The target was a bacterial cytoplasmic protein, possibly a single domain of it. Its binding site was a largely helical surface, where aromatic and aliphatic side chains lay among charged and polar ones.

Target sequence: MKEFAKNDFDALVDFFLKERNTEKCLDFIEICFQILVSHVAKNHYEFKDITSQSPGDAVIELNERFREHGVGYQFESEEIIRIDSQLIHADVVKPTLILLSGEPLFEGANDEFLAAHEHYRHKRYKECLNDCLKSFESIMKAIHDKNNWKYSPNDTASKLINSCLSQNLIPAYLQSQFTSLKTMLETGIPTIRNKNAGHGQGADIKEVPEELVSYMLHLTATNLLFLLKCEKNIK

The starting design was a helical minibinder of 71 residues: SDRDRLDENLRGLSPRERREMREMFESLMRAFGPIGELAVRQLREDDDLRDYRRRFEDLFDDDDDEYRRRR

Every structure described here, and every gain, loss or lack of change in affinity, was estimated by computation rather than measured. Each mutant was made from, and compared with, the best binder so far, called the template.

With aspartate in place of Leu59, predicted affinity was far lower. On the binder's third helix, the leucine had rested against the target's Phe15, Lys24, Asp27 and Phe28, with a backbone hydrogen bond to Lys24. The mutant could not be placed reliably on the target, but a carboxylate would plausibly be unwelcome between aromatic rings and another acid.

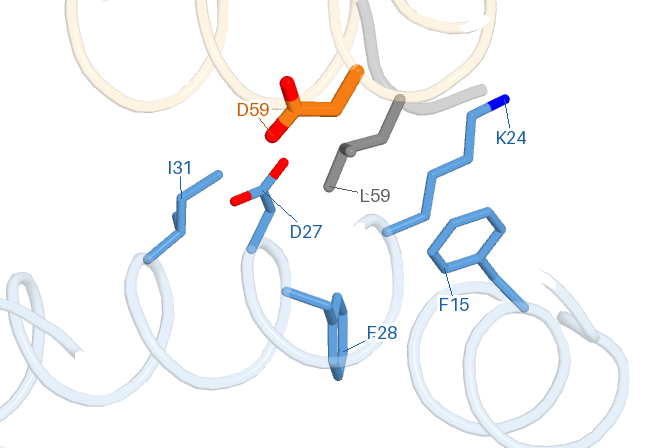
Aspartate (orange) in place of Leu59 (gray), with target residues in blue, including Phe15, Lys24, Asp27 and Phe28. In every panel, a dashed line is a polar contact in that particular model; the description keeps to bonds found in a majority of the models.

Tryptophan in place of Leu59 also had a large negative predicted effect. Again, no trustworthy binding arrangement emerged. Tryptophan is hydrophobic but much bulkier than leucine, so the two mutants together suggested that this position needed a suitable size as well as nonpolar character.

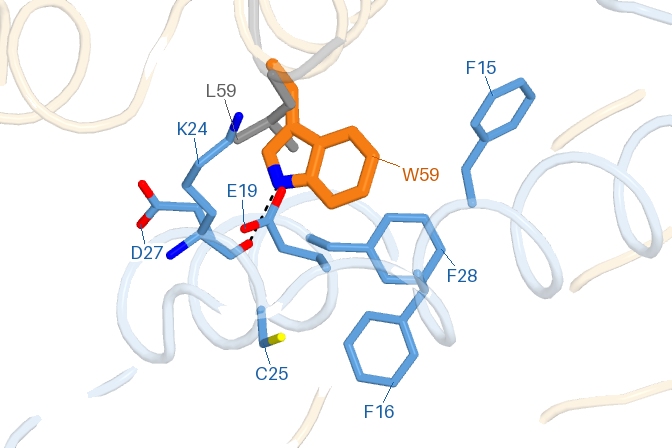
Tryptophan in place of Leu59, near the target's Phe15, Phe16, Lys24 and Phe28.

The mutant with tyrosine in place of Met24 was predicted to bind worse. From the second helix, methionine had touched the target's Leu62, Arg65 and Phe66, whereas tyrosine kept only Arg65. The binder's Leu28 also lost contact with the target's Glu61 and Leu62. A rigid ring probably fitted less readily than a flexible chain, disturbing the next helical turn.

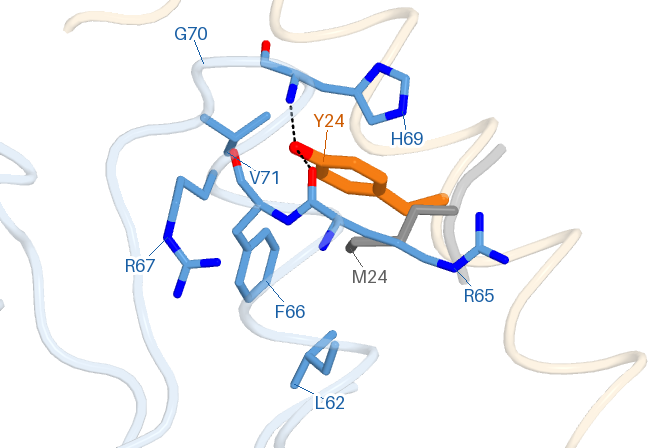
Tyrosine in place of Met24, with the target's Leu62, Arg65, Phe66 and His69.

Leucine in place of Met21 left predicted affinity about the same. This second-helix position kept the target's Ile29 as a partner and exchanged Cys25 and Leu26 for Phe16 and Phe66. One set of hydrophobic contacts apparently substituted for another, and the mutation was not kept.

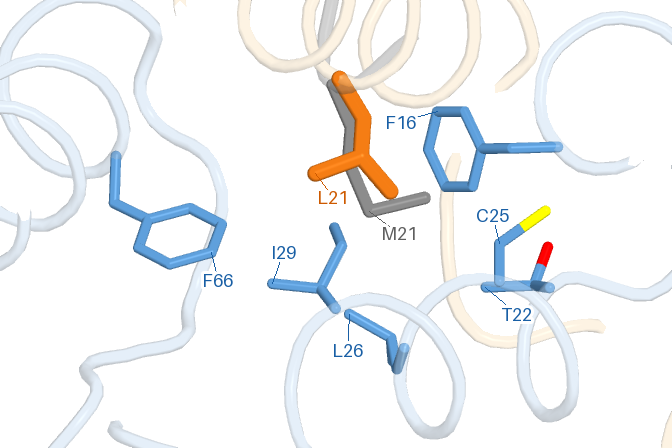
Leucine in place of Met21, among the target's Phe16, Cys25, Leu26, Ile29 and Phe66.

For histidine in place of Arg16, the predicted effect was neutral. The arginine, early in the second helix, had donated a hydrogen bond to the backbone of the target's His69, a residue the new histidine only grazed. That bond seemed to be worth little, as is common where water can compete.

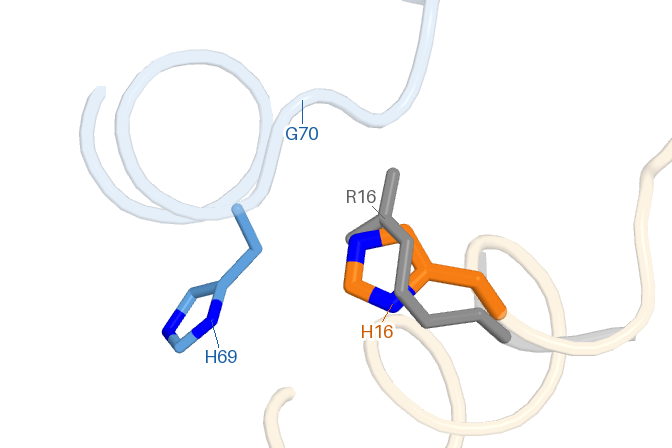
Histidine in place of Arg16, beside the target's His69 and Gly70.

Predicted affinity was lower with leucine in place of Gln42. This second-helix glutamine had formed hydrogen bonds with the target's His39 and Glu46. Leucine, whose side chain cannot make such bonds, leaned on the target's Phe47 instead. Among other changes, the salt bridge from the binder's Arg44 to the target's Asp8 disappeared. The new nonpolar contacts apparently did not repay these losses.

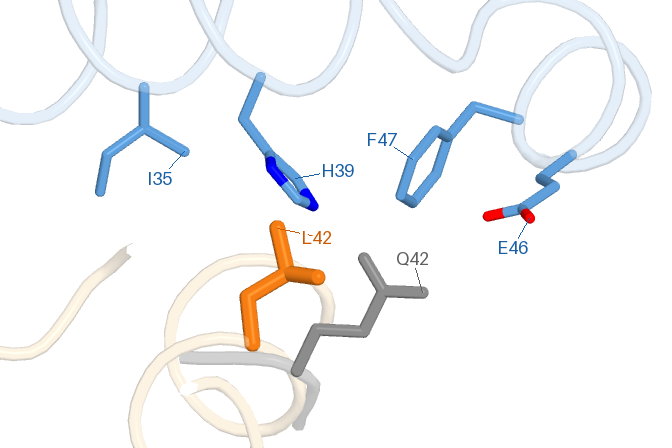
Leucine in place of Gln42, with the target's His39, Glu46 and Phe47.

Valine in place of Leu13 gave a mutant predicted to bind about as well as the template. Both side chains reached from a binder loop to the target's Thr22 and Tyr73, so the shorter one seemed able to do the same job.

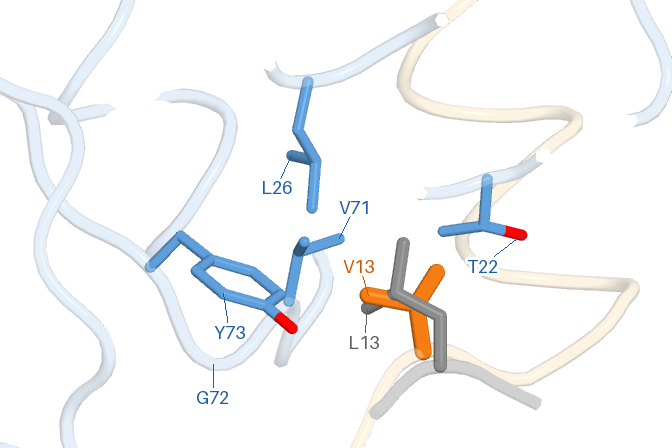
Valine in place of Leu13, near the target's Thr22, Val71 and Tyr73.

With leucine in place of Phe60, predicted affinity hardly changed. This third-helix position still met the target's Leu12 and Phe15, although the neighbouring binder residue, Leu59, lost its backbone hydrogen bond. An aromatic ring appeared unnecessary when another hydrophobic group covered the same patch.

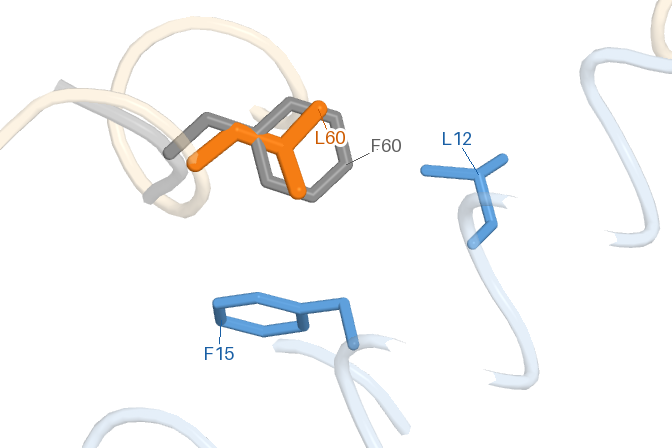
Leucine in place of Phe60, beside the target's Leu12 and Phe15.

Asparagine in place of Ser27 made no appreciable difference to predicted binding. Serine, midway along the second helix, had hydrogen-bonded to the target's Arg65, while asparagine found no consistent partner. This bond too looked dispensable, and the starting design remained the template.

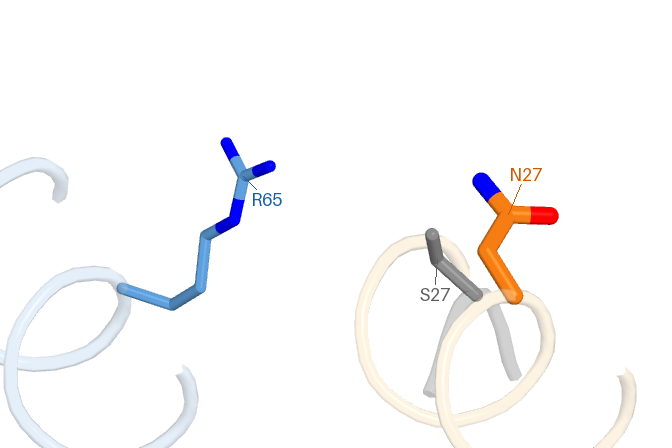
Asparagine in place of Ser27, with the target's Arg65.

The mutant with methionine in place of Arg18 was predicted to bind better. On the second helix, arginine had lain along the target's Arg20 and Thr22, hydrogen-bonding to Thr22 and to the backbone of Arg20. Methionine gave up those bonds and settled against the target's Thr22 and Cys25, while the binder's Leu13 gained contact with the target's Val71. An uncharged, flexible chain may have better suited this edge of the hydrophobic surface. This mutant became the template.

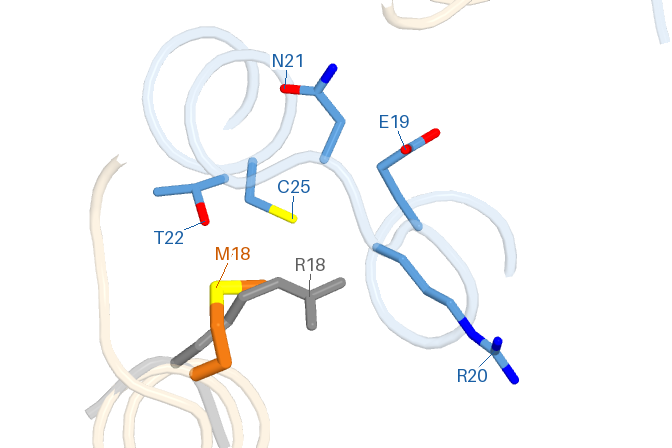
Methionine in place of Arg18, near the target's Arg20, Thr22 and Cys25.

With methionine in place of Glu20, predicted affinity was higher than that of the new template. Glutamate had touched and hydrogen-bonded to the target's His69, whereas methionine reached from the second helix to the target's Thr22, Leu26, Val71 and Tyr73. The binder also shifted. Its Leu13 left the patch that Met20 now occupied, and its first helix engaged, with Asp2 and Leu6 against the target's Leu17 and Arg5 in a salt bridge with the target's Asp14. Both the nonpolar contacts of methionine and the added helix contacts could have contributed. The template now carried Met18 and Met20.

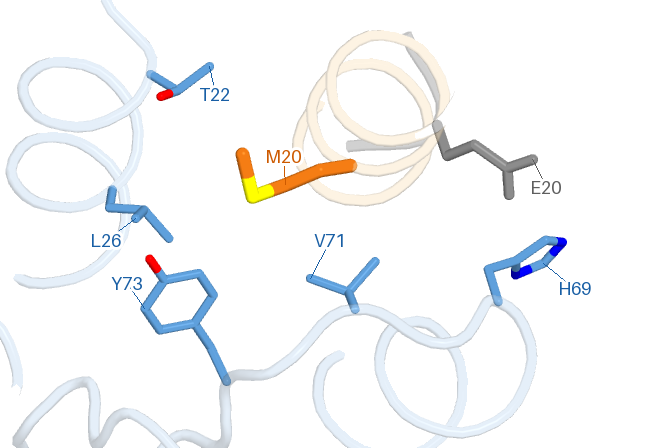
Methionine in place of Glu20, with the target's Thr22, Leu26, His69, Val71 and Tyr73.

Alanine in place of Phe56 had a strongly negative predicted effect. In the template, this third-helix ring sat among the target's Phe4, Leu12, Phe28, Ile31, Cys32 and Ile35, of which alanine reached only Phe4 and Phe28. The binder moved, and the contacts made by its Asp2, Arg5 and Leu6 were lost. A methyl group most likely left much of a hydrophobic pocket empty.

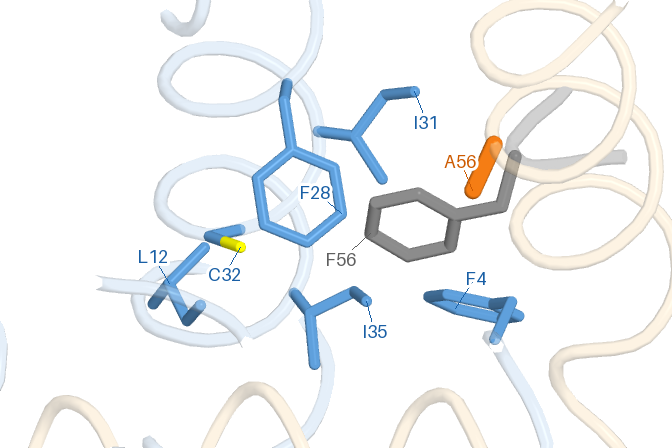
Alanine in place of Phe56, among the target's Phe4, Leu12, Phe28, Ile31, Cys32 and Ile35.

With lysine in place of Ser27, the design was predicted to bind far worse. In this template the serine lay against the target's Leu62, while lysine brought a positive charge close to the target's Arg65. The binder shifted and again lost those first-helix contacts. Since neutral asparagine had been tolerated, albeit in the earlier arrangement, charge repulsion or lysine's length was a likelier cause than the loss of serine itself.

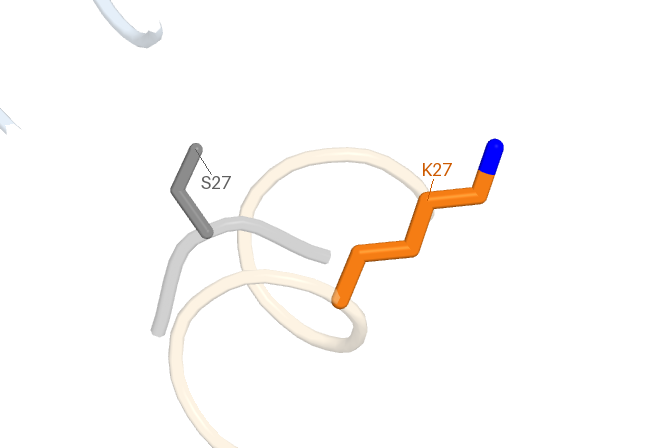
Lysine in place of Ser27, with the template overlaid on the mutant and no target residue near enough to be drawn.

The predicted effect of asparagine in place of Gln42 was neutral. The shorter amide preserved the hydrogen bonds to the target's His39 and Glu46, and rested against His39 where glutamine had touched Phe47. Set beside the leucine mutant, this suggested that hydrogen bonding mattered more here than exact length. The template kept its glutamine.

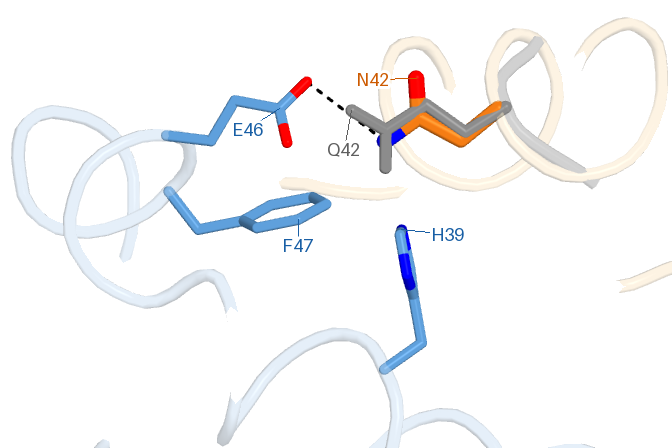
Asparagine in place of Gln42, with the target's His39, Glu46 and Phe47.

Asparagine in place of Arg71 left predicted affinity essentially unchanged. At the binder's C-terminus, arginine had made a salt bridge to the target's Asp27, a hydrogen bond to its His122 and a backbone hydrogen bond to its Arg124. Asparagine held no lasting contact. The arginine had also been near the target's Arg121, so relief of repulsion may have offset the losses, though the contacts alone did not explain the result.

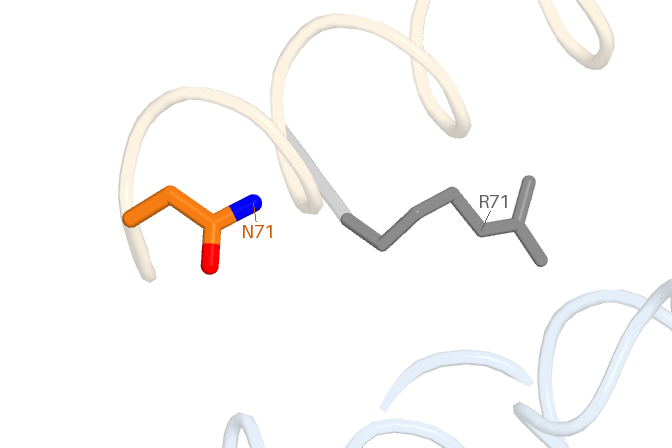
Asparagine in place of Arg71, with the template overlaid on the mutant and no target residue near enough to be drawn.

The best design overall carried methionine in place of both Arg18 and Glu20. It was predicted to bind far better than the starting design, and its interface was modelled with confidence.

Final sequence: SDRDRLDENLRGLSPREMRMMREMFESLMRAFGPIGELAVRQLREDDDLRDYRRRFEDLFDDDDDEYRRRR

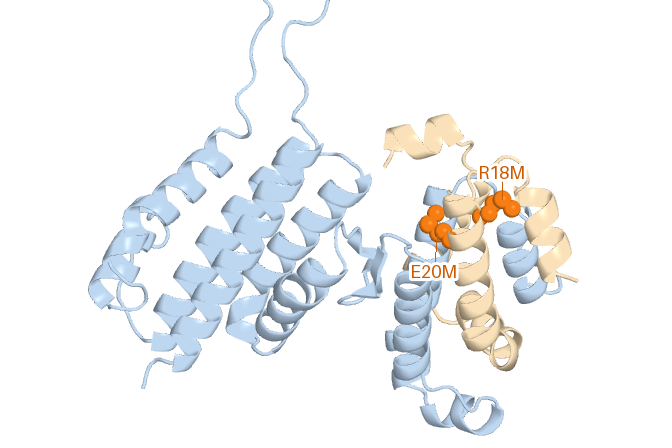
The whole final complex, with the target in pale blue, the binder in pale orange and its Met18 and Met20 side chains as orange spheres.

Taken together, the predictions favored a binder that covered the target's hydrophobic surface with well-fitted nonpolar side chains from its second and third helices. On the third, they favored a large ring at Phe56 and a medium aliphatic chain at Leu59, both beside the target's Phe28, while position 60 accepted phenylalanine or leucine. On the second, they favored methionine at position 20, facing the target's Leu26, Val71 and Tyr73, methionine over tyrosine at 24, and either methionine or leucine at 21. Methionine was also preferred to arginine at 18, although it had no steady target contact in the final arrangement. The clearest polar preference was for an amide at position 42, within reach of the target's His39 and Glu46, whereas the hydrogen bonds of the binder's Arg16, Ser27 and Arg71 could each be given up at little predicted cost. The changes to avoid, by these predictions, were a very small side chain at 56, an acid or a bulky ring at 59, a long positive side chain at 27 and, less severely, tyrosine at 24 or a nonpolar replacement at 42.